The target was an F-box domain-containing protein from Naegleria lovaniensis.

Target sequence: MSCSENVDHDQPLAPPHCLKQFHDIVPKEIMIETLTYLPLSEMGNVLRISKSIHTILTETPLYLTRLLVSYGSNIDFPRSTIDTHLKTIENMSSTEDALAHLTCLLKEMIDYHKELEAKRKEEEMRRKLTLRKIAEIEKIKERLEQEKQQRQAKEKEAFMRLQMNRGNDHTK

Starting nanobody, numbered sequentially along the chain: EVQLVESGGGQVETGGSLRLSCQASGSLSSIRSMAWFRQRPGKEREFVATIFRSGDATTYGSSVKGRFTISRDNAKSTVYLQMNSLKPEDTAVYYCYASGRRGDSWGQGTQVTVSS

Here is the predicted structure of the unmutated complex.
């Protein structure tokens, strides 16, 4: 369905900006399930989209809890830290304060994940450099072995010529 | 392992101010957030304030918001809790808490008593 309001059936000029109306069409249960699979890095954008989505997230802390625990497990974020912060928001009297706290926790988890990815990339780059150095050493060893074999072959040829000349002089 | 030592507790009159300190030692690079909790007489431990590593973001419990300020001095590995406009209901043992990559650590607590 093109992104248009019901009143505008005859004009399929569905620009992307009417995505703001999406939540009016999709049942609440489907919205919650879709958000459950949303990557954490995009959660901030989702919270800014609509009051309807914002209301679902603030009124259904069970889904936020599941998202935080699931994401934390996937990036090895300490579970005790998540549990302490979840217990913290249970004692807050304001939904606004709880959301602010969860937003700060999400930012911390994203930064933790970026730090792990950066360390992994740094280790991979270091490993590639080491492998390149090893390959260069192996090339040098092969070249030196070829030069040794060529020198030995040249010495053997010279020795064989001396033996033939010595034998020829003997028979005269 | 992270070790936490609180200081700065004591007795103060209603309306007064007090600053708590929590000095961290050990595996400091593993710390992702530090917080203050308190346990009032006959009550369960409750959240006071948190400071996160990312952007030095802070959050507060509703009963202390506007009166307490959490801050950090990275050079001293120390977190502070500035408590202003103190009330008798702020009387509690205040605990420092740190969490991060290697799990959680709690301090032994420092007593704050606000007299009327």
């Amino acid at each position: 369905m093109s992104c248009s309001e019901n009143v505008d059936h005859d004009q399929p000029l569905a620009p992307p900006h009417c995505l703001k109306q999406f939540h009016d069409i999709v049942p609440k249960e489907i919205m919650i399930e879709t958000l459950t699979y949303l990557p954490l890095s995009e959660m901030g954008n989702v919270l800014r989209i609509s009051k309807s989505i914002h209301t679902i997230l603030t009124e259904t802390p069970l889904y936020l809890t599941r998202l935080l625990v699931s994401y934390g497990s996937n990036i090895d974020f300490p579970r005790s830290t998540i549990d302490t912060h979840l217990k913290t928001i249970e004692n807050m009297s304001s939904t606004e304060d709880a959301l602010a706290h969860l937003t700060c926790l999400l930012k911390e988890m994203i930064d933790y994940h970026k730090e792990l990815e950066a360390k992994r990339k740094e280790e991979e780059m270091r490993r590639k450099l080491t492998l390149r150095k090893i390959a260069e050493i192996e090339k040098i060893k092969e070249r030196l072995e070829q030069e040794k074999q060529q020198r030995q072959a040249k010495e053997k040829e010279a020795f064989m010529r001396l033996q033939m000349n010595r034998g020829n002089d003997h028979t005269k | 392992e992270v070790q936490l030592v609180e200081s700065g507790g004591g007795q103060v009159e209603t309306g007064g101010s007090l600053r708590l300190s929590c000095q961290a030692s050990g595996s400091l690079s593993s710390i992702r957030s530090m917080a203050w909790f308190r346990q009032r007489p006959g009550k369960e431990r409750e959240f006071v304030a948190t400071i996160f590593r990312s952007g030095d973001a802070t959050t507060y419990g509703s009963s202390v918001k506007g009166r307490f300020t959490i801050s950090r001095d990275n050079a001293k590995s120390t977190v502070y809790l500035q408590m202003n406009s103190l009330k008798p209901e702020d009387t509690a043992v205040y605990y420092c808490y740190a969490s991060g990559r290697r799990g959680d650590s709690w301090g032994q607590g420092t007593q704050v008593t606000v007299s009327s």

All structures and effects on binding were computed predictions, not measurements.

With Ser54Thr in the nanobody's CDR2, the predicted interaction was essentially undisturbed. Serine had packed against target Glu108 and hydrogen-bonded to it through the backbone. Threonine kept the backbone bond and offered its hydroxyl to target Glu108 and Asp111. These extra bonds brought no clear advantage, perhaps because exposed carboxylates are already well served by water. The starting design remained the template for further substitutions.

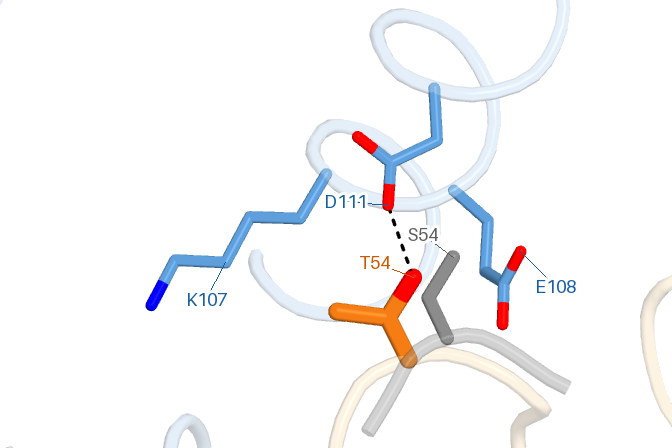
Ser54Thr beside target Lys107, Glu108 and Asp111, with the old side chain gray, the new one orange and target residues blue. The close-ups each come from a single predicted structure, whose polar contacts are dashed; the text goes by what most predictions agree on, which may be fewer bonds.

In silico, Thr59Val in CDR2 sharply lowered affinity for the target. Threonine had both packed against target His101 and hydrogen-bonded to it. Valine has nearly the same shape but no hydroxyl, so it would lose the bond without adding surface in return. The candidate could not be placed reliably on the target, leaving that explanation tentative, and Thr59 stayed.

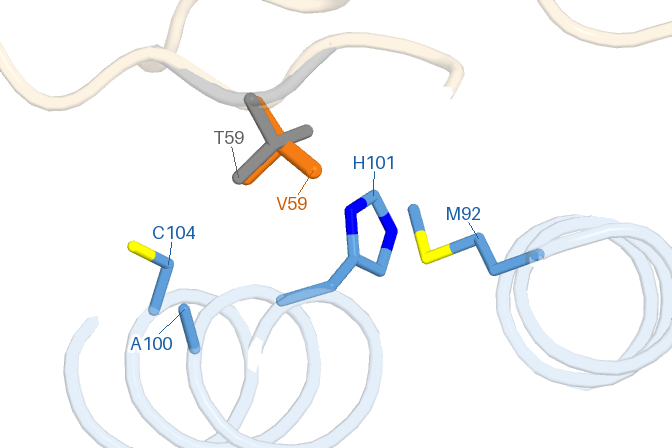
Thr59Val overlaid on the template's pose, near target Met92, Ala100, His101 and Cys104.

The candidate combining Arg102Phe and Asp104Glu in CDR3 outperformed the template in predicted binding. Position 102 had no consistent contact with either side chain. Aspartate had rested on target Ser80 and hydrogen-bonded to Thr81 and Thr84, whereas the longer glutamate bonded only to Thr84. Meanwhile, the backbones of binder Gly103 and Arg53 gained bonds to target Thr81 and Glu108, respectively, and binder Arg32 exchanged packing on target Tyr112 for a salt bridge with Asp111. The loops may have settled more favorably, but neither substitution could be credited alone. Both entered the template.

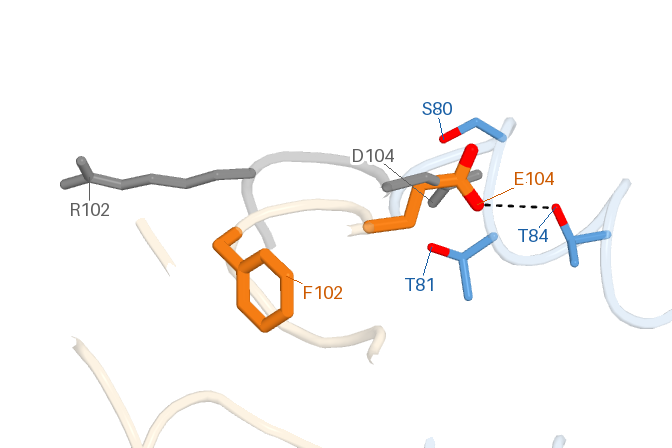
Arg102Phe and Asp104Glu, shown with target Ser80, Thr81 and Thr84.

Carrying Arg53Lys in CDR2, the modelled complex appeared as stable as the template. Lysine preserved the backbone hydrogen bond to target Glu108 but lost arginine's salt bridge with Glu115. That particular ion pair therefore seemed dispensable, at least while a positive charge remained near the acidic patch. Arginine was retained.

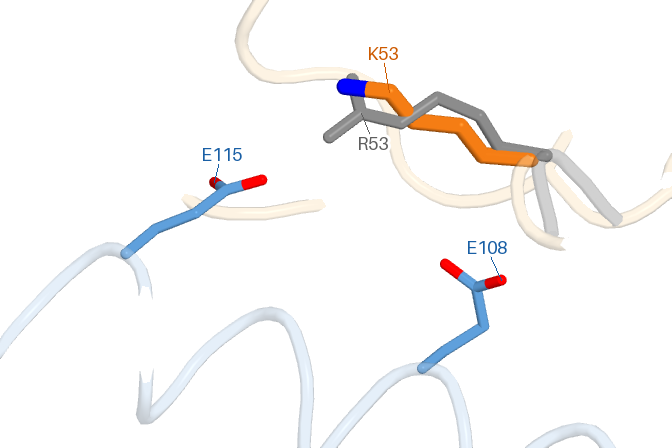
Arg53Lys with target Glu108 and Glu115.

Due to Ser33Tyr in CDR1, the predicted interaction was severely undermined. The small serine had only grazed target His85, and with tyrosine no dependable binding arrangement emerged. An aromatic ring probably needed more room than this position offered, and the substitution was dropped.

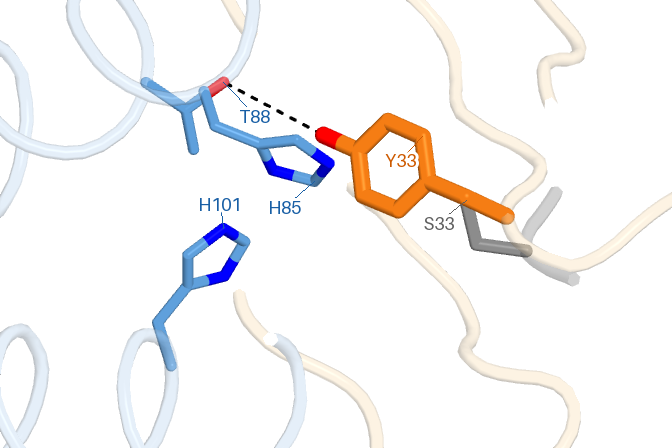
Ser33Tyr near target His85, Thr88 and His101.

Phe52Leu in CDR2 was expected to lower affinity greatly. Phenylalanine had lain against target His85, His101, Cys104, Leu105 and Glu108, a broad patch of helical surface. Leucine is also hydrophobic, but it is smaller and lacks a flat ring, so it presumably could not cover the same patch. The candidate found no convincing placement, and Phe52 stayed.

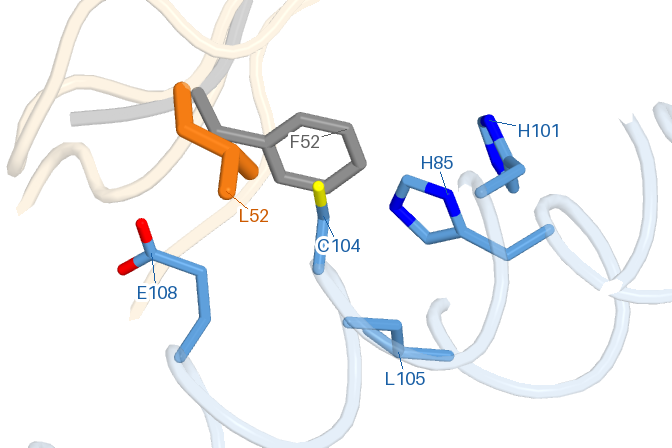
Phe52Leu overlaid on the template's pose, among target His85, His101, Cys104, Leu105 and Glu108.

The Glu104Leu candidate, altered in CDR3, fell far short of the template in predicted binding. Glutamate had hydrogen-bonded to target Thr84, as aspartate had before it, while leucine left the complex without a well-defined structure. A hydrocarbon side chain cannot accept a bond from a hydroxyl and was probably a poor match for this polar stretch of helix. Glutamate was kept.

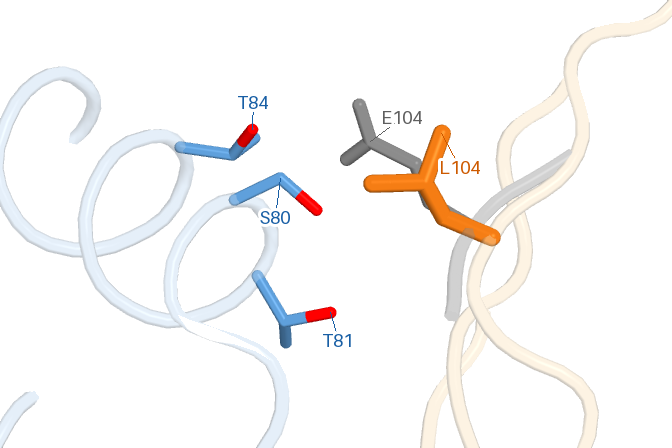
Glu104Leu overlaid on the template's pose, beside target Ser80, Thr81 and Thr84.

Carrying Arg101Asn in CDR3, the computed complex appeared more stable than the template. Arginine had packed on target Tyr112 but brought its positive charge close to target Lys119. Neutral asparagine kept the tyrosine contact without the like-charge pairing, so relief of repulsion was the likely benefit. Binder Arg32 also regained its packing on target Tyr112 while giving up its salt bridge with Asp111, and binder Phe52 lost contact with target Glu108. This candidate became the template.

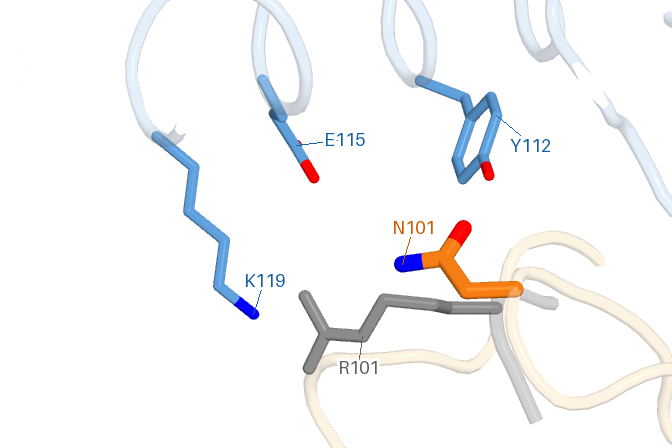
Arg101Asn with target Tyr112, Glu115 and Lys119.

Ser99Asn in CDR3 left the predicted interaction about as it was. Like serine, asparagine packed on target Thr81, and its amide also hydrogen-bonded to His85. Elsewhere, binder Arg32 lost its packing on target Asp111. The position evidently accommodated a slightly larger polar group without profiting from it, and serine remained.

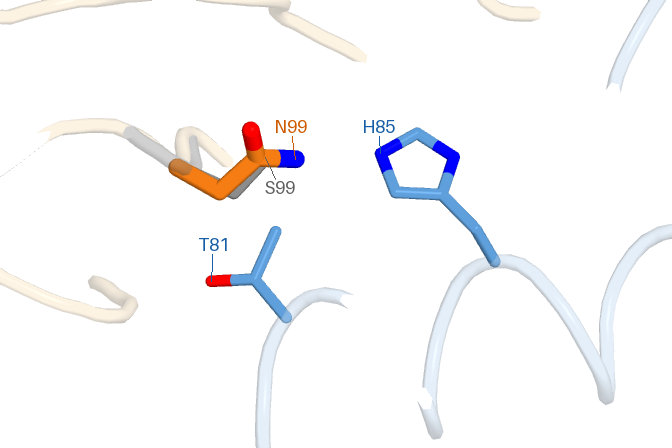
Ser99Asn beside target Thr81 and His85.

In silico, Arg32Ser in CDR1 together with Gly103Asp in CDR3 lowered affinity drastically. Arginine had packed along target Glu108, Asp111 and Tyr112 and formed salt bridges with Glu108 and Glu115, while glycine's backbone had bonded to target Thr81. The candidate had no trustworthy docked structure. Serine lacks arginine's reach and charge, and aspartate may have restricted a backbone shape available to glycine. Either could have been responsible, and neither was adopted.

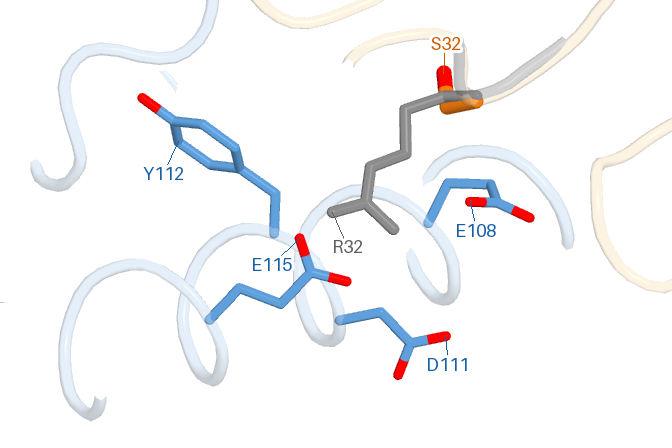
Arg32Ser overlaid on the template's pose, facing target Glu108, Asp111, Tyr112 and Glu115.

The Arg53Lys candidate, now made on the template containing Asn101, paralleled that template in predicted binding. Once again the backbone bond to target Glu108 survived and the salt bridge with Glu115 disappeared. The repetition strengthened the inference that either basic residue served here, and Arg53 stayed.

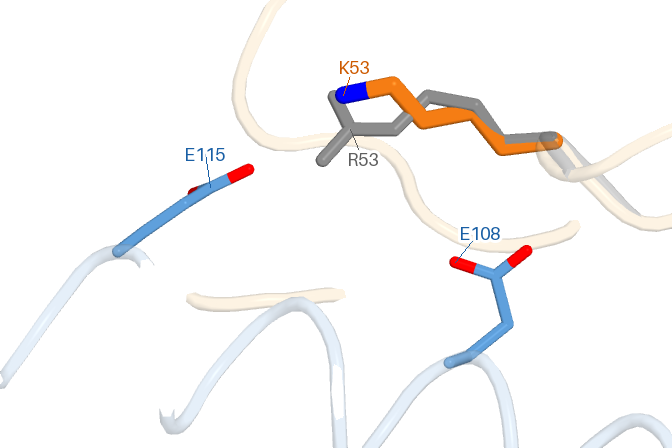
Arg53Lys near target Glu108 and Glu115.

Carrying Ser99Ile in CDR3, the modelled complex appeared far less stable than the template. Serine's packing on target Thr81 gave way to an uncertain placement of the whole nanobody. Since asparagine had been tolerated, the trouble probably lay in isoleucine's branching next to the backbone or its lack of a polar group. The substitution was discarded.

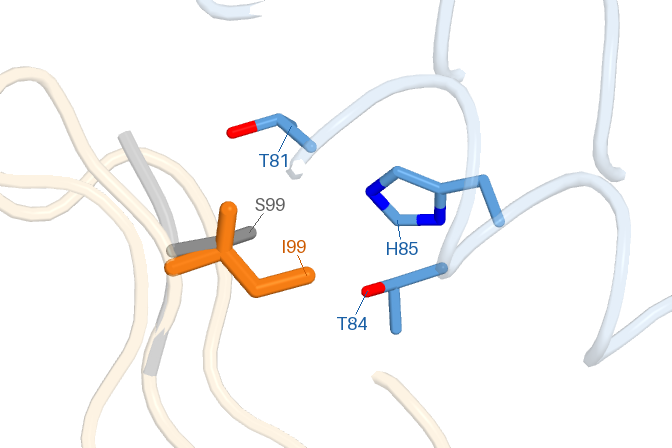
Ser99Ile with target Thr81, Thr84 and His85.

Due to Ser33His in CDR1, the computed interaction was badly undermined. In this template serine hydrogen-bonded to target His85, and histidine kept such a bond while adding packing. However, binder Arg32 lost its salt bridge with target Glu108 and its packing on Asp111, and framework Phe47 lost a backbone bond to target Asn91. Taken with the tyrosine result, this suggested that a ring here displaced neighboring parts of the interface. Serine was retained.

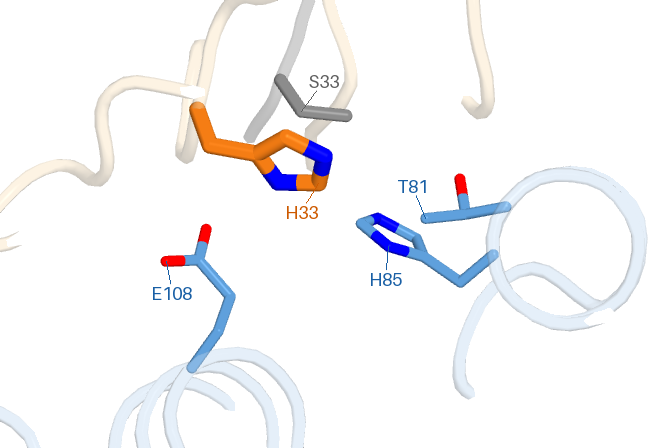
Ser33His with target Thr81, His85 and Glu108.

Gly100Glu in CDR3 was not expected to alter affinity appreciably. Glycine had skimmed target Pro78 and Thr81, and glutamate only brushed those residues and Phe77, so its charge found no partner. Binder Arg32, Ser33 and Ser99 lost contacts with target Asp111, His85 and Thr81, respectively, at no evident cost. The template was unchanged.

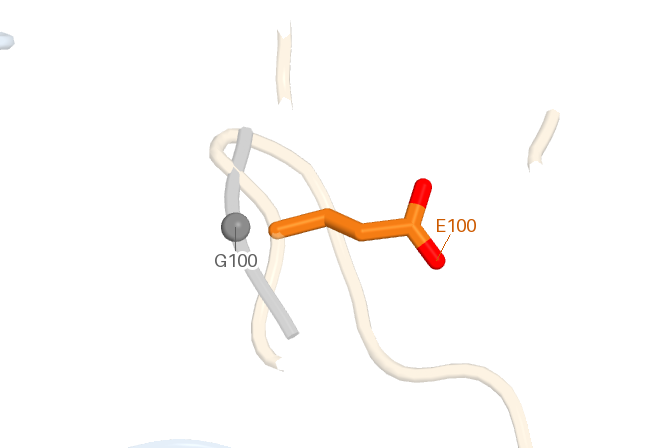
Gly100Glu, with no target residue close enough to be drawn.

The Phe52Leu candidate, revisited in CDR2 of the newer template, underperformed it in predicted binding. This time a structure emerged, with the nanobody shifted. Leucine abandoned phenylalanine's contacts with target His85, His101, Cys104 and Leu105 and packed on Lys107. Binder Ser33 switched its hydrogen bond from target His85 to Glu108, and binder Arg32 lost its salt bridge with Glu108. Framework Phe47 gained packing on target His101, but the new contacts did not compensate. The ring at position 52 seemed to hold the interface in register, and it was kept.

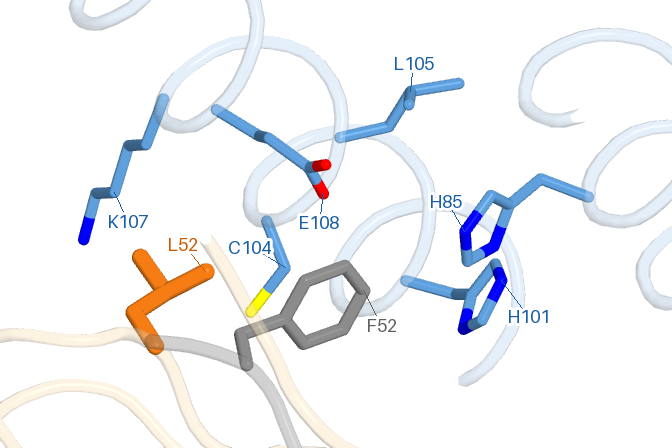
Phe52Leu among target His85, His101, Cys104, Leu105, Lys107 and Glu108.

Carrying Phe52Ile in CDR2 and Phe102Val in CDR3, the predicted complex appeared much less stable than the template. No reliable arrangement was found. Phe52 had covered its usual patch around target His101, whereas Phe102 had merely brushed target Pro78. The leucine results made position 52 the likelier cause, although the pair did not isolate it. Both phenylalanines stayed.

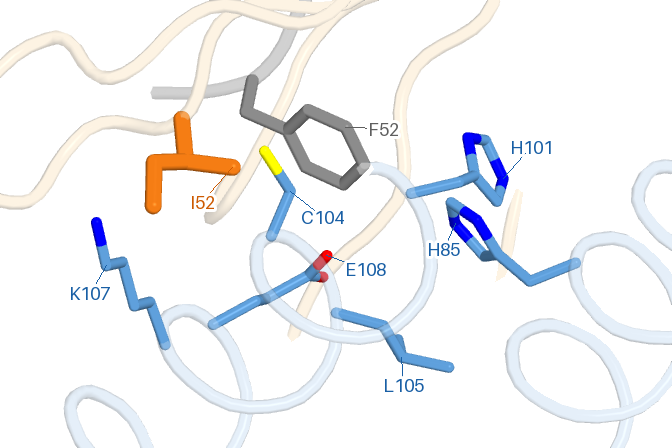
Phe52Ile among target His85, His101, Cys104, Leu105, Lys107 and Glu108.

With Thr59Phe in CDR2, the modelled interaction was largely undisturbed. The ring gave up threonine's hydrogen bond to target His101 but spread across target Met92, Ala100, His101 and Cys104. Binder Phe52 regained contact with target Glu108, while binder Phe47 and Arg53 lost backbone bonds to target Asn91 and Glu108, respectively. The threonine's bond was thus replaceable, apparently by broader packing that valine could not have supplied. With no net gain, Thr59 remained.

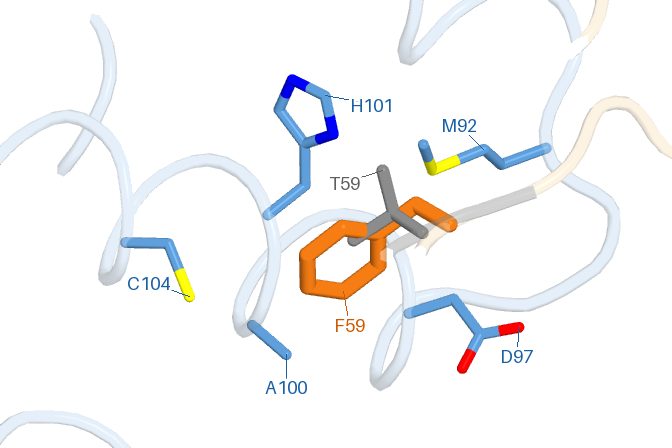
Thr59Phe with target Met92, Asp97, Ala100, His101 and Cys104.

In silico, Gly55Thr in CDR2 raised affinity for the target. Glycine had made no lasting contact, and threonine came only lightly against target Cys104, Lys107 and Glu108. Binder Arg32 lost packing on target Asp111, as did framework Phe37 on target Thr84. These contacts did not explain the gain, though replacing a flexible glycine may have steadied the loop. The substitution was carried forward.

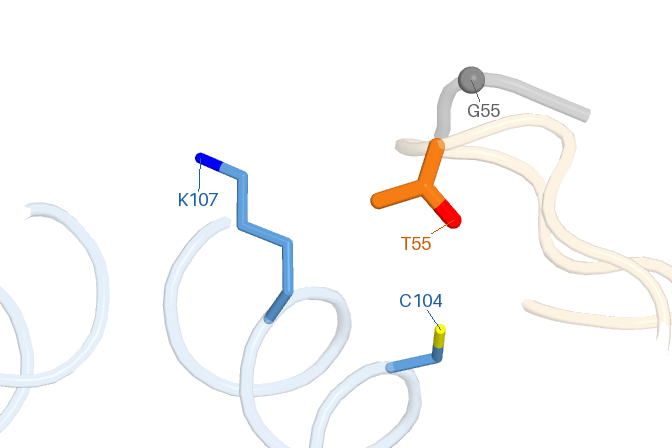
Gly55Thr beside target Cys104 and Lys107.

The best design overall thus carried Gly55Thr, Arg101Asn, Arg102Phe and Asp104Glu. Its predicted binding was far better than that of the starting nanobody, and its interface was modelled with moderate confidence.

Final sequence: EVQLVESGGGQVETGGSLRLSCQASGSLSSIRSMAWFRQRPGKEREFVATIFRSTDATTYGSSVKGRFTISRDNAKSTVYLQMNSLKPEDTAVYYCYASGNFGESWGQGTQVTVSS

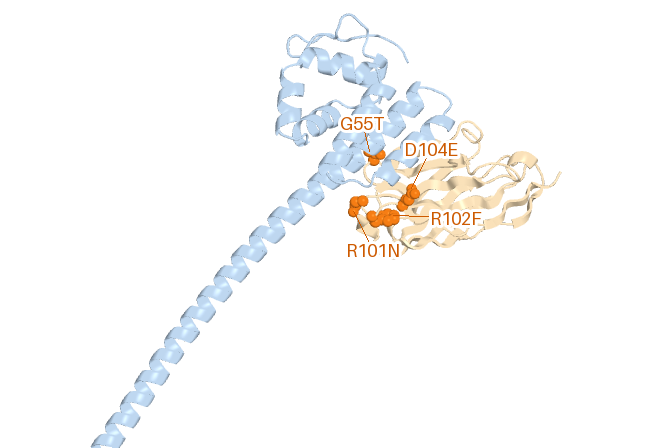
The whole final complex, with the target pale blue, the nanobody pale orange and side chains that differ from the start shown as orange spheres.

Against this target, the predictions favored an aromatic ring at binder position 52, covering target His85, His101, Cys104 and Leu105. Beside it, position 59 needed either threonine's hydrogen bond to target His101 or a ring's wider packing. Basic residues at 32 and 53 faced target Glu108 and Glu115, with lysine serving as well as arginine at 53. Framework Phe37, Phe47, Ser62 and Lys65 extended the interface from target Thr88 to Asp97, although they were never varied.

Along target Thr81, Thr84 and His85, the predictions favored compact or polar side chains: serine at binder position 33, serine or asparagine at 99, and a carboxylate at 104. They also preferred neutral asparagine at 101, near target Lys119, and threonine at the fringe position 55. They argued against rings at 33, aliphatic replacements at 52, 59, 99 and 104, and losing Arg32 and Gly103 together. Additional hydrogen bonds alone did not bring a predicted gain.